Tuning a nanobody against a flavin reductase family protein

The target, a flavin reductase family protein from Solirubrobacterales: MQPLPADALRAAMGHFATGVTVVTAGPGRDPHGSTVNAITSVSLAPPLLLICLREDSLTLGALLTAGHFGVNVLREHQTSIAKRFARRGASWDGVTYSQGIVGGVPVIDGALATLECAVHDVADGGDHRIIVGQVLAVEHPEEHVSPLLFYRGTFTKLGA

The starting nanobody: QVQLQESGGGLVQAGGSLRLSCAASGTTSKIYMEGWYRQAPGKERELVAGIYLGFYIKYADSVKSRFTISRDNAKNTVYLQMNSLKPEDTAVYYCAASLIPNVDEPYWGQGTQVTVSS

Predicted starting complex, target first:
Amino acid sequence: MQPLPADALRAAMGHFATGVTVVTAGPGRDPHGSTVNAITSVSLAPPLLLICLREDSLTLGALLTAGHFGVNVLREHQTSIAKRFARRGASWDGVTYSQGIVGGVPVIDGALATLECAVHDVADGGDHRIIVGQVLAVEHPEEHVSPLLFYRGTFTKLGA
Amino acid sequence: QVQLQESGGGLVQAGGSLRLSCAASGTTSKIYMEGWYRQAPGKERELVAGIYLGFYIKYADSVKSRFTISRDNAKNTVYLQMNSLKPEDTAVYYCAASLIPNVDEPYWGQGTQVTVSS
Repeated sequence: MQPLPADALRAAMGHFATGVTVVTAGPGRDPHGSTVNAITSVSLAPPLLLICLREDSLTLGALLTAGHFGVNVLREHQTSIAKRFARRGASWDGVTYSQGIVGGVPVIDGALATLECAVHDVADGGDHRIIVGQVLAVEHPEEHVSPLLFYRGTFTKLGA
Repeated sequence: QVQLQESGGGLVQAGGSLRLSCAASGTTSKIYMEGWYRQAPGKERELVAGIYLGFYIKYADSVKSRFTISRDNAKNTVYLQMNSLKPEDTAVYYCAASLIPNVDEPYWGQGTQVTVSS
């Protein structure tokens, strides 16, 4: 049996529409961020989620040394933020963010929702690491706002 | 509660070596981080080397290739092998540990003096 080509897996998984996040780490003046759609809730008691980051991600290194990370769920009009943090070593120039209450994690202004996590566990995921985080703080707007979506390899929005 | 006991400090000439040990005792909750910090006179405490989640190792740039952190799981002890010592490595070295979830202040040892003479 031939190994599955990577682009075949990517194409198939692209039919599973997702939200889009930026995972942030690194307190103070050295913030890091990576665009992530590989995220899921894991548990309510204790409150856990997981994310996946590439093994060589700079955000992964910052996350591990800090012990905390932010999950910034993006709104439909934050495509430029999503594209920025999909690149390795993305610049934070012009990005408005604040220090979160959990370990000072970077919190991107204007996100649809933010979750602040302590690293709970890390598992092997092949060319990625699976990071389980315990959620310690959450914020989201009271008003209904629409999410940024990722579908078939492109950013989109509800009703498109 | 975790108690940390450092040993192995002392006076050494430049170019020499020392090995620090940090024995942990008490409740053995899952460890997030174990490592070494140092504080020179008039300076802030800085990370020297840390082991995170038992596998990820980080060194300060100033000690890379000269210092090696390691762990003996059976003895619950963390070591810092310090080679090619320089006078600027002179400081009090502190063992530190944090637990999972990493929401509390880290535990600190009492510190051990390392003095490198020229």

The site combined a target helix bearing Leu64 and Thr65 with a strand running through Val119, His120, Asp121 and Val122. The nanobody set CDR2 against the helix, while CDR1 and CDR3 both reached the strand. Numbering is sequential along each chain, not Kabat or IMGT.

All structures and binding effects here are model predictions, so experiments might show otherwise. Mutations were always in the nanobody. Each mutant was compared with the parent sequence, the best design so far, and discarded unless it improved on it.

In terms of predicted binding, Lys30 to Arg with Tyr56 to Phe was a step backward. In CDR1, Arg30 traded lysine's salt bridge to target Asp121 for a hydrogen bond to the His120 backbone. In CDR2, Phe56 lay against target Gly61 and Leu64 instead of Leu64 and Thr65. Losing the charge pair may have been the cost.

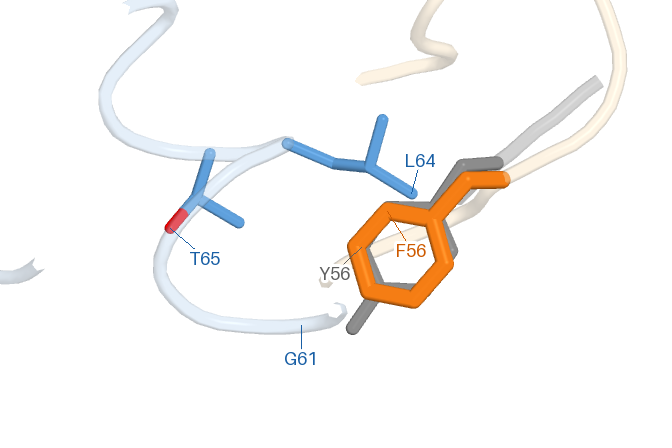
Tyr56 to Phe beside target Gly61, Leu64 and Thr65, with the old side chain gray, the new one orange and the target blue. Only one of the repeated predictions is pictured each time, with dashes for its possible hydrogen bonds; some don't hold up in repeat predictions, and the text doesn't count them.

When Tyr32 to Arg and Pro101 to Tyr were modeled, the complex was greatly destabilized. Tyr32, in CDR1, had hydrogen-bonded to the target's Leu64 backbone and rested on Gly67 and Val119, while Pro101, in CDR3, only grazed Gln134. No reliable pose emerged, but arginine plausibly suited that nonpolar patch poorly.

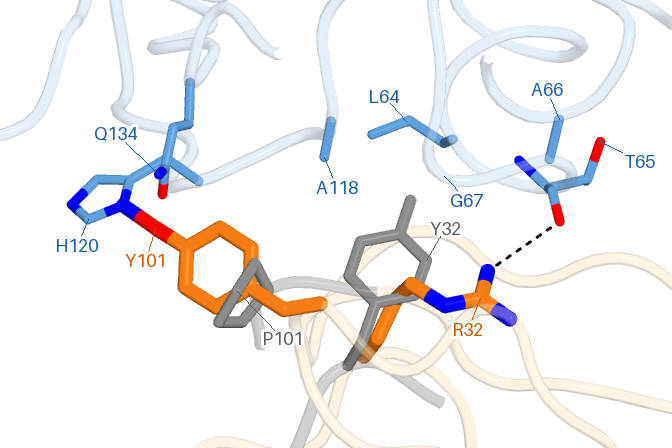
Tyr32 to Arg and Pro101 to Tyr near target Leu64, Gly67 and Gln134.

With Tyr52 to Ile and Tyr56 to Trp, predicted binding went down sharply. Both CDR2 tyrosines had covered target Leu64 and Thr65. The mutant could not be placed confidently, perhaps because a branched chain and a larger ring fitted the helix badly.

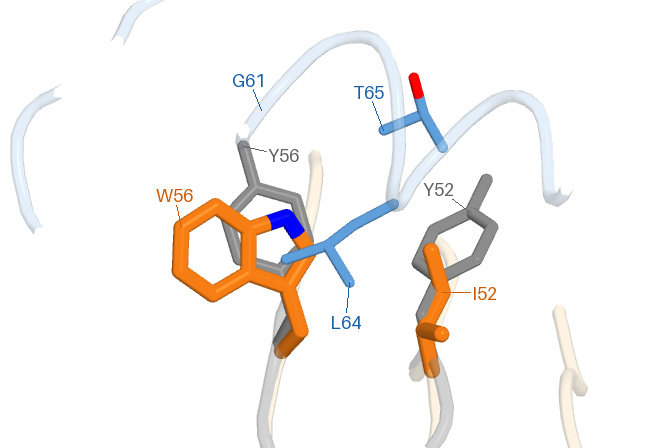
Tyr52 to Ile and Tyr56 to Trp on the earlier pose, beside target Gly61, Leu64 and Thr65.

Carrying Lys30 to Arg, Tyr56 to Phe and Ile100 to Met, the binder formed a weaker predicted interaction than the parent sequence. This repeated the first mutant and also changed a CDR3 residue that had touched target His120. The pose was too uncertain to explain the loss.

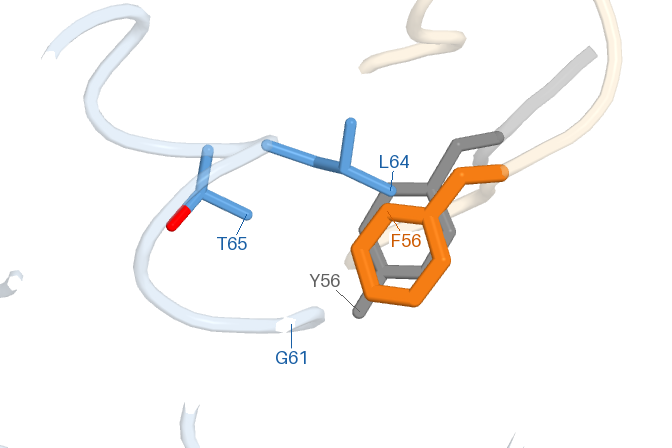
Tyr56 to Phe near target Gly61, Leu64 and Thr65.

Once the binder took on Lys30 to Met and Tyr56 to Glu, its expected engagement was badly impaired. No dependable pose was found. Methionine could not pair with target Asp121 as lysine had, and glutamate would have brought a charge beside the greasy Leu64.

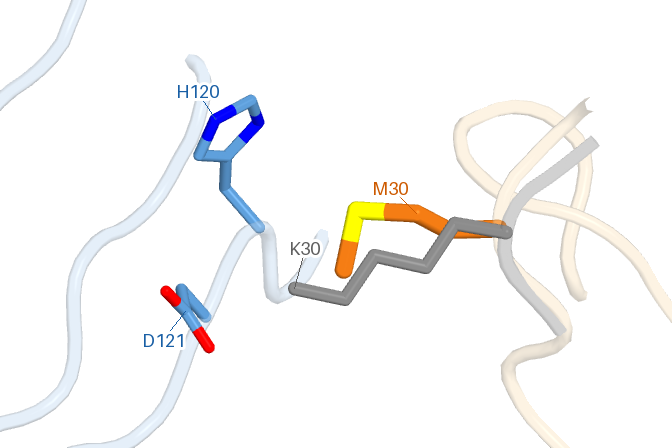
Lys30 to Met on the earlier pose, near target His120 and Asp121.

In the mutant with Tyr56 to Phe and Asp104 to Phe, the predicted hold was stronger, and this became the parent sequence. Asp104, in CDR3, had made no lasting contact, whereas Phe104 settled on target Gly67 and His68. Phe56 again met target Gly61 and Leu64.

The pose shifted too. Lys30 gained a hydrogen bond to the target's Val122 backbone, Tyr32 moved its packing from Gly67 to Leu64, Phe55 left Val122 for Leu60, and Asn102 lost its backbone hydrogen bond to His68. Extra nonpolar coverage probably helped, though neither mutation was tested alone.

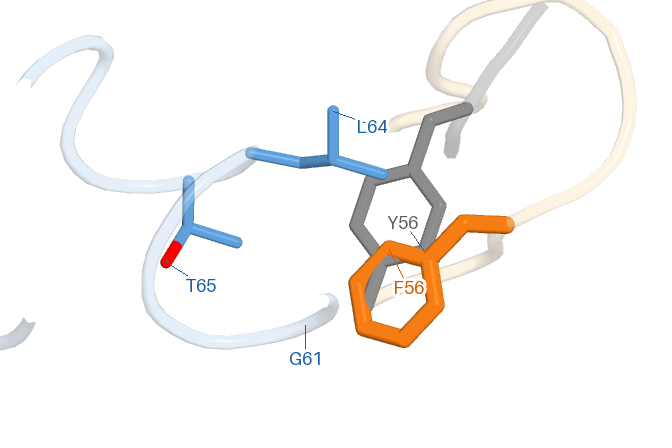
Tyr56 to Phe alongside target Gly61, Leu64 and Thr65.

For predicted binding, Tyr32 to Thr, Lys58 to Thr and Pro101 to Gly together were a large step backward. The old residues had contacted target Leu64 and Val119, Thr65, and His120, respectively. The new pose was unresolved, but shorter side chains and a looser CDR3 could have sacrificed those contacts.

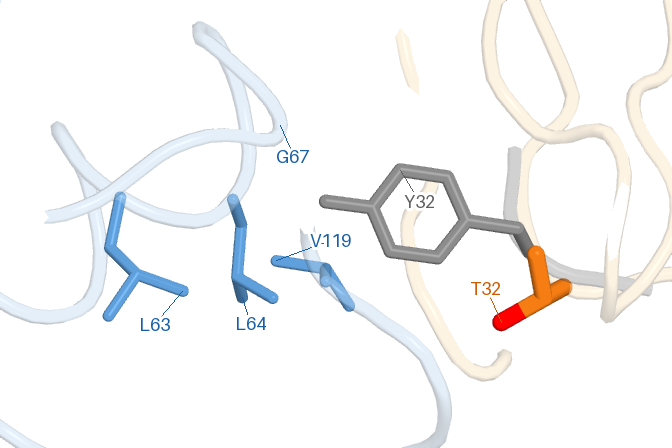
Tyr32 to Thr on the earlier pose, near target Leu64, Gly67 and Val119.

Modeling Phe56 to Glu with Phe104 to Thr left the complex much less stable, without a trustworthy pose. The rings covering target Gly61 and Gly67 both gave way to polar groups. Glycine leaves backbone exposed, which a flat ring can cover well.

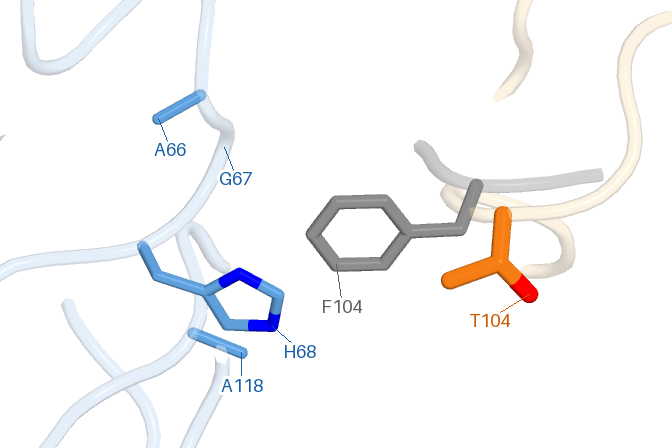
Phe104 to Thr on the earlier pose, beside target Gly67 and His68.

With Tyr52 to Met, Phe55 to Trp and Lys58 to His, all in CDR2, computed binding fell steeply. Met52 kept target Thr65 but lost Leu64, Trp55 kept Leu64 and Arg129 but lost Leu60, and His58 stayed on Thr65. Tyr32 also lost its packing on target Leu64, and Lys30 its bond to Val122. New contacts elsewhere, including Phe104 with target Val102, apparently could not offset the thinner coverage of the helix.

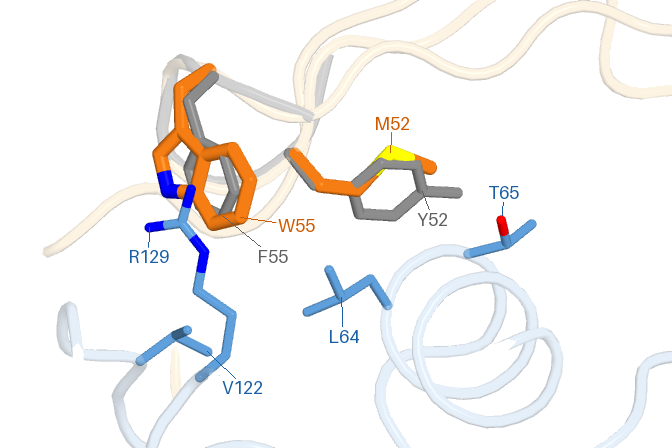
Tyr52 to Met and Phe55 to Trp near target Leu64, Thr65 and Arg129, with the old binder laid onto the new pose.

Carrying Pro101 to Gly and Phe104 to Lys, the binder was predicted to interact far more weakly. Its placement was uncertain, but CDR3 had given up a rigid proline against target His120 and the ring over Gly67 and His68, which a flexible, charged lysine would imitate poorly.

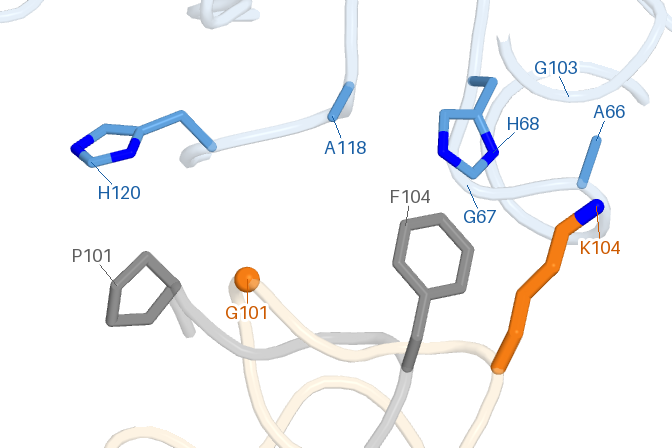
Pro101 to Gly and Phe104 to Lys near target Gly67, His68 and His120.

After the binder took on Tyr52 to His and Phe55 to Val, its predicted engagement was severely impaired. The original rings had spanned target Leu60, Leu64, Thr65 and Arg129. Smaller replacements may have fallen short, although there was no firm pose to check.

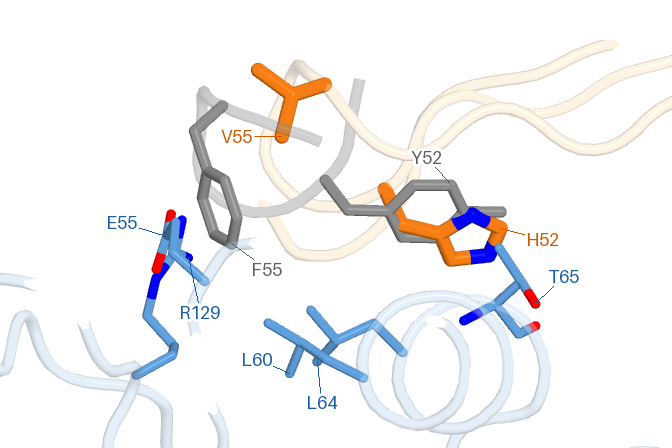
Tyr52 to His and Phe55 to Val near target Leu60, Leu64, Thr65 and Arg129.

In the mutant with Leu53 to Ala, Phe56 to Tyr and Ile100 to Gly, the modeled hold was much weaker. Leu53, in CDR2, had touched target Leu64 and Val122, and Ile100 had rested on Asp121. Trimming both while restoring the hydroxyl at 56 gave no convincing pose, leaving the cause open.

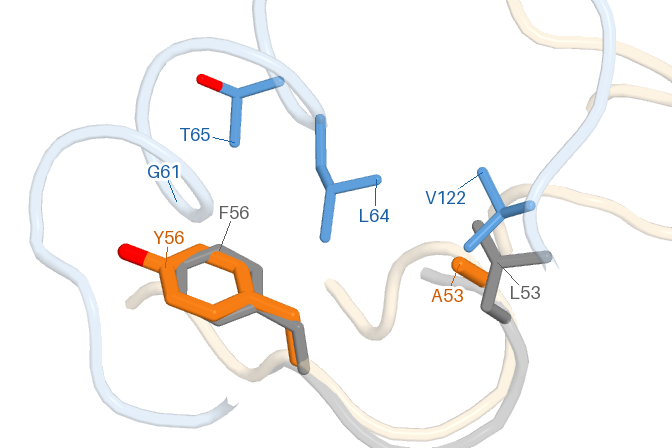
Leu53 to Ala and Phe56 to Tyr near target Gly61, Leu64 and Val122.

As for predicted binding, Leu53 to Ser with Ile100 to Met was an improvement, and the pair entered the parent sequence. Ser53 kept target Val122 but let go of Leu64, while Met100 reached Val122 as well as Asp121. An unbranched methionine may have followed the strand better, though its effect was not separated from serine's.

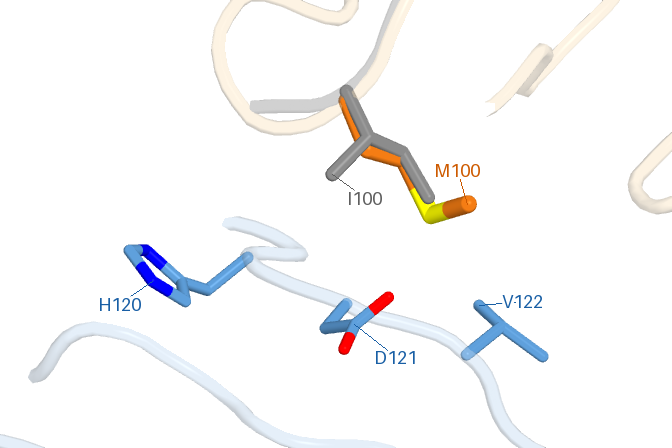
Ile100 to Met beside target His120, Asp121 and Val122.

When Tyr52 to Ile, Phe56 to Leu and Pro101 to Tyr were modeled, the complex was heavily destabilized and no clear pose remained. The rings on target Gly61, Leu64 and Thr65 had become aliphatic, hinting that hydrophobicity alone was insufficient, though replacing the proline against His120 could also have hurt.

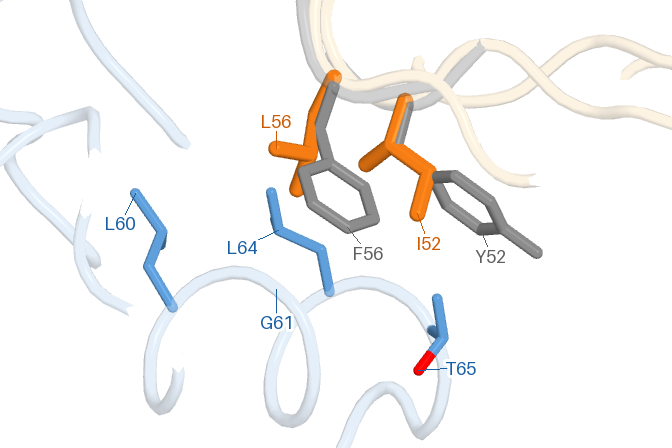
Tyr52 to Ile and Phe56 to Leu on the earlier pose, near target Gly61, Leu64 and Thr65.

With Lys30 to Arg, Ser53 to Ala and Ser98 to Thr, predicted binding went up, giving a new parent sequence. Arg30 kept the salt bridge to target Asp121, unlike in the first mutant, but lost lysine's hydrogen bond to Val122. Ala53 touched target Leu64 as well as Val122, a sensible setting for a methyl group. CDR3 position 98 made no persistent contact either way, so the contacts did not reveal its role.

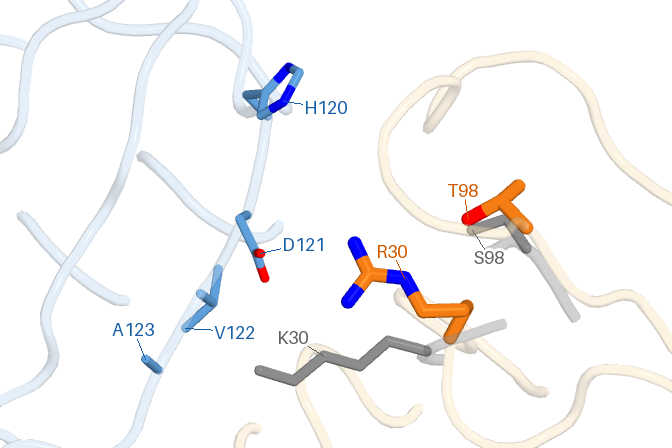
Lys30 to Arg and Ser98 to Thr near target His120, Asp121 and Val122.

Carrying Arg30 to Tyr, Tyr52 to Gln and Phe55 to Gln, the binder formed a far weaker predicted interaction. It adopted a different pose, with Gln52 hydrogen-bonded to the target's Arg10 backbone and lying against Arg152 and Gly153, while Tyr30 and Gln55 had no stable partners. Removing the salt bridge and two rings together probably cost it the original site.

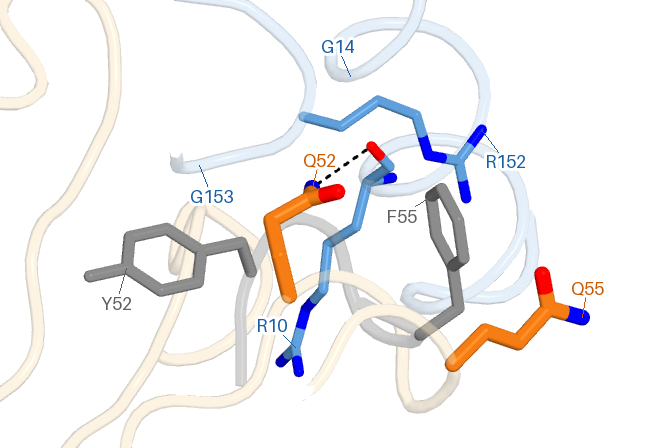
Tyr52 to Gln and Phe55 to Gln near target Arg10, Arg152 and Gly153, with the old binder laid onto the new pose.

When the binder took on Tyr52 to Leu, Ala53 to Trp and Phe55 to Val, its expected engagement was greatly impaired. No credible pose resulted. Two rings had left the helix, and tryptophan may have crowded the spot alanine occupied by target Leu64 and Val122.

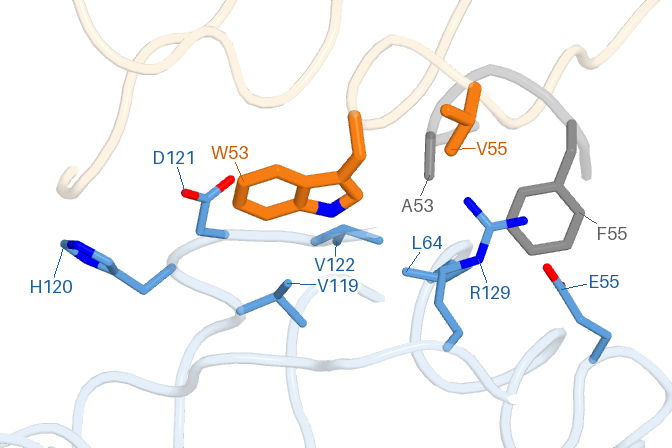
Ala53 to Trp and Phe55 to Val near target Leu64, Val122 and Arg129.

The best design overall carried Lys30 to Arg, Leu53 to Ala, Tyr56 to Phe, Ser98 to Thr, Ile100 to Met and Asp104 to Phe. It was predicted to bind far better than the start, with a confidently modeled interface.

Its sequence: QVQLQESGGGLVQAGGSLRLSCAASGTTSRIYMEGWYRQAPGKERELVAGIYAGFFIKYADSVKSRFTISRDNAKNTVYLQMNSLKPEDTAVYYCAATLMPNVFEPYWGQGTQVTVSS

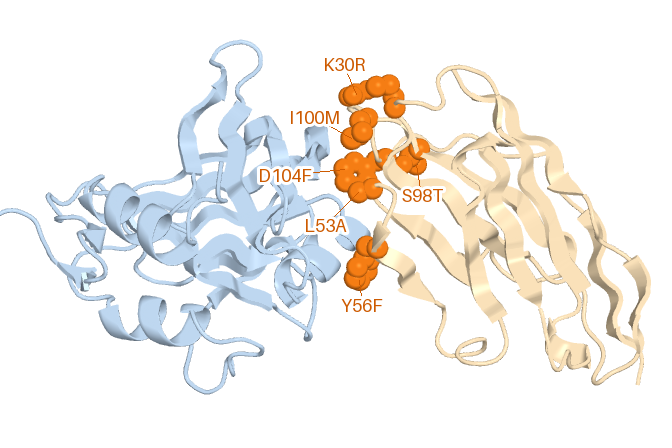
The final complex, with the target pale blue, the binder pale orange and side chains that differ from the start as orange spheres.

Since mutations always came in groups, each position's preference is an inference. The predictions favored an aromatic cover around target Leu64, made of binder Tyr32, Tyr52, Phe55 and Phe56, with Tyr32 also bonding to the target backbone and Lys58 resting on Thr65. They favored a positive side chain at binder position 30 paired with target Asp121, and a small one at 53 beside Val122. In CDR3 they favored Met100 against target Asp121, Pro101 against His120, and Phe104 over Gly67 and His68. They disfavored mutants that removed the charge at 30, replaced Pro101, swapped these rings for aliphatic or polar side chains, or put tryptophan at 53, 55 or 56.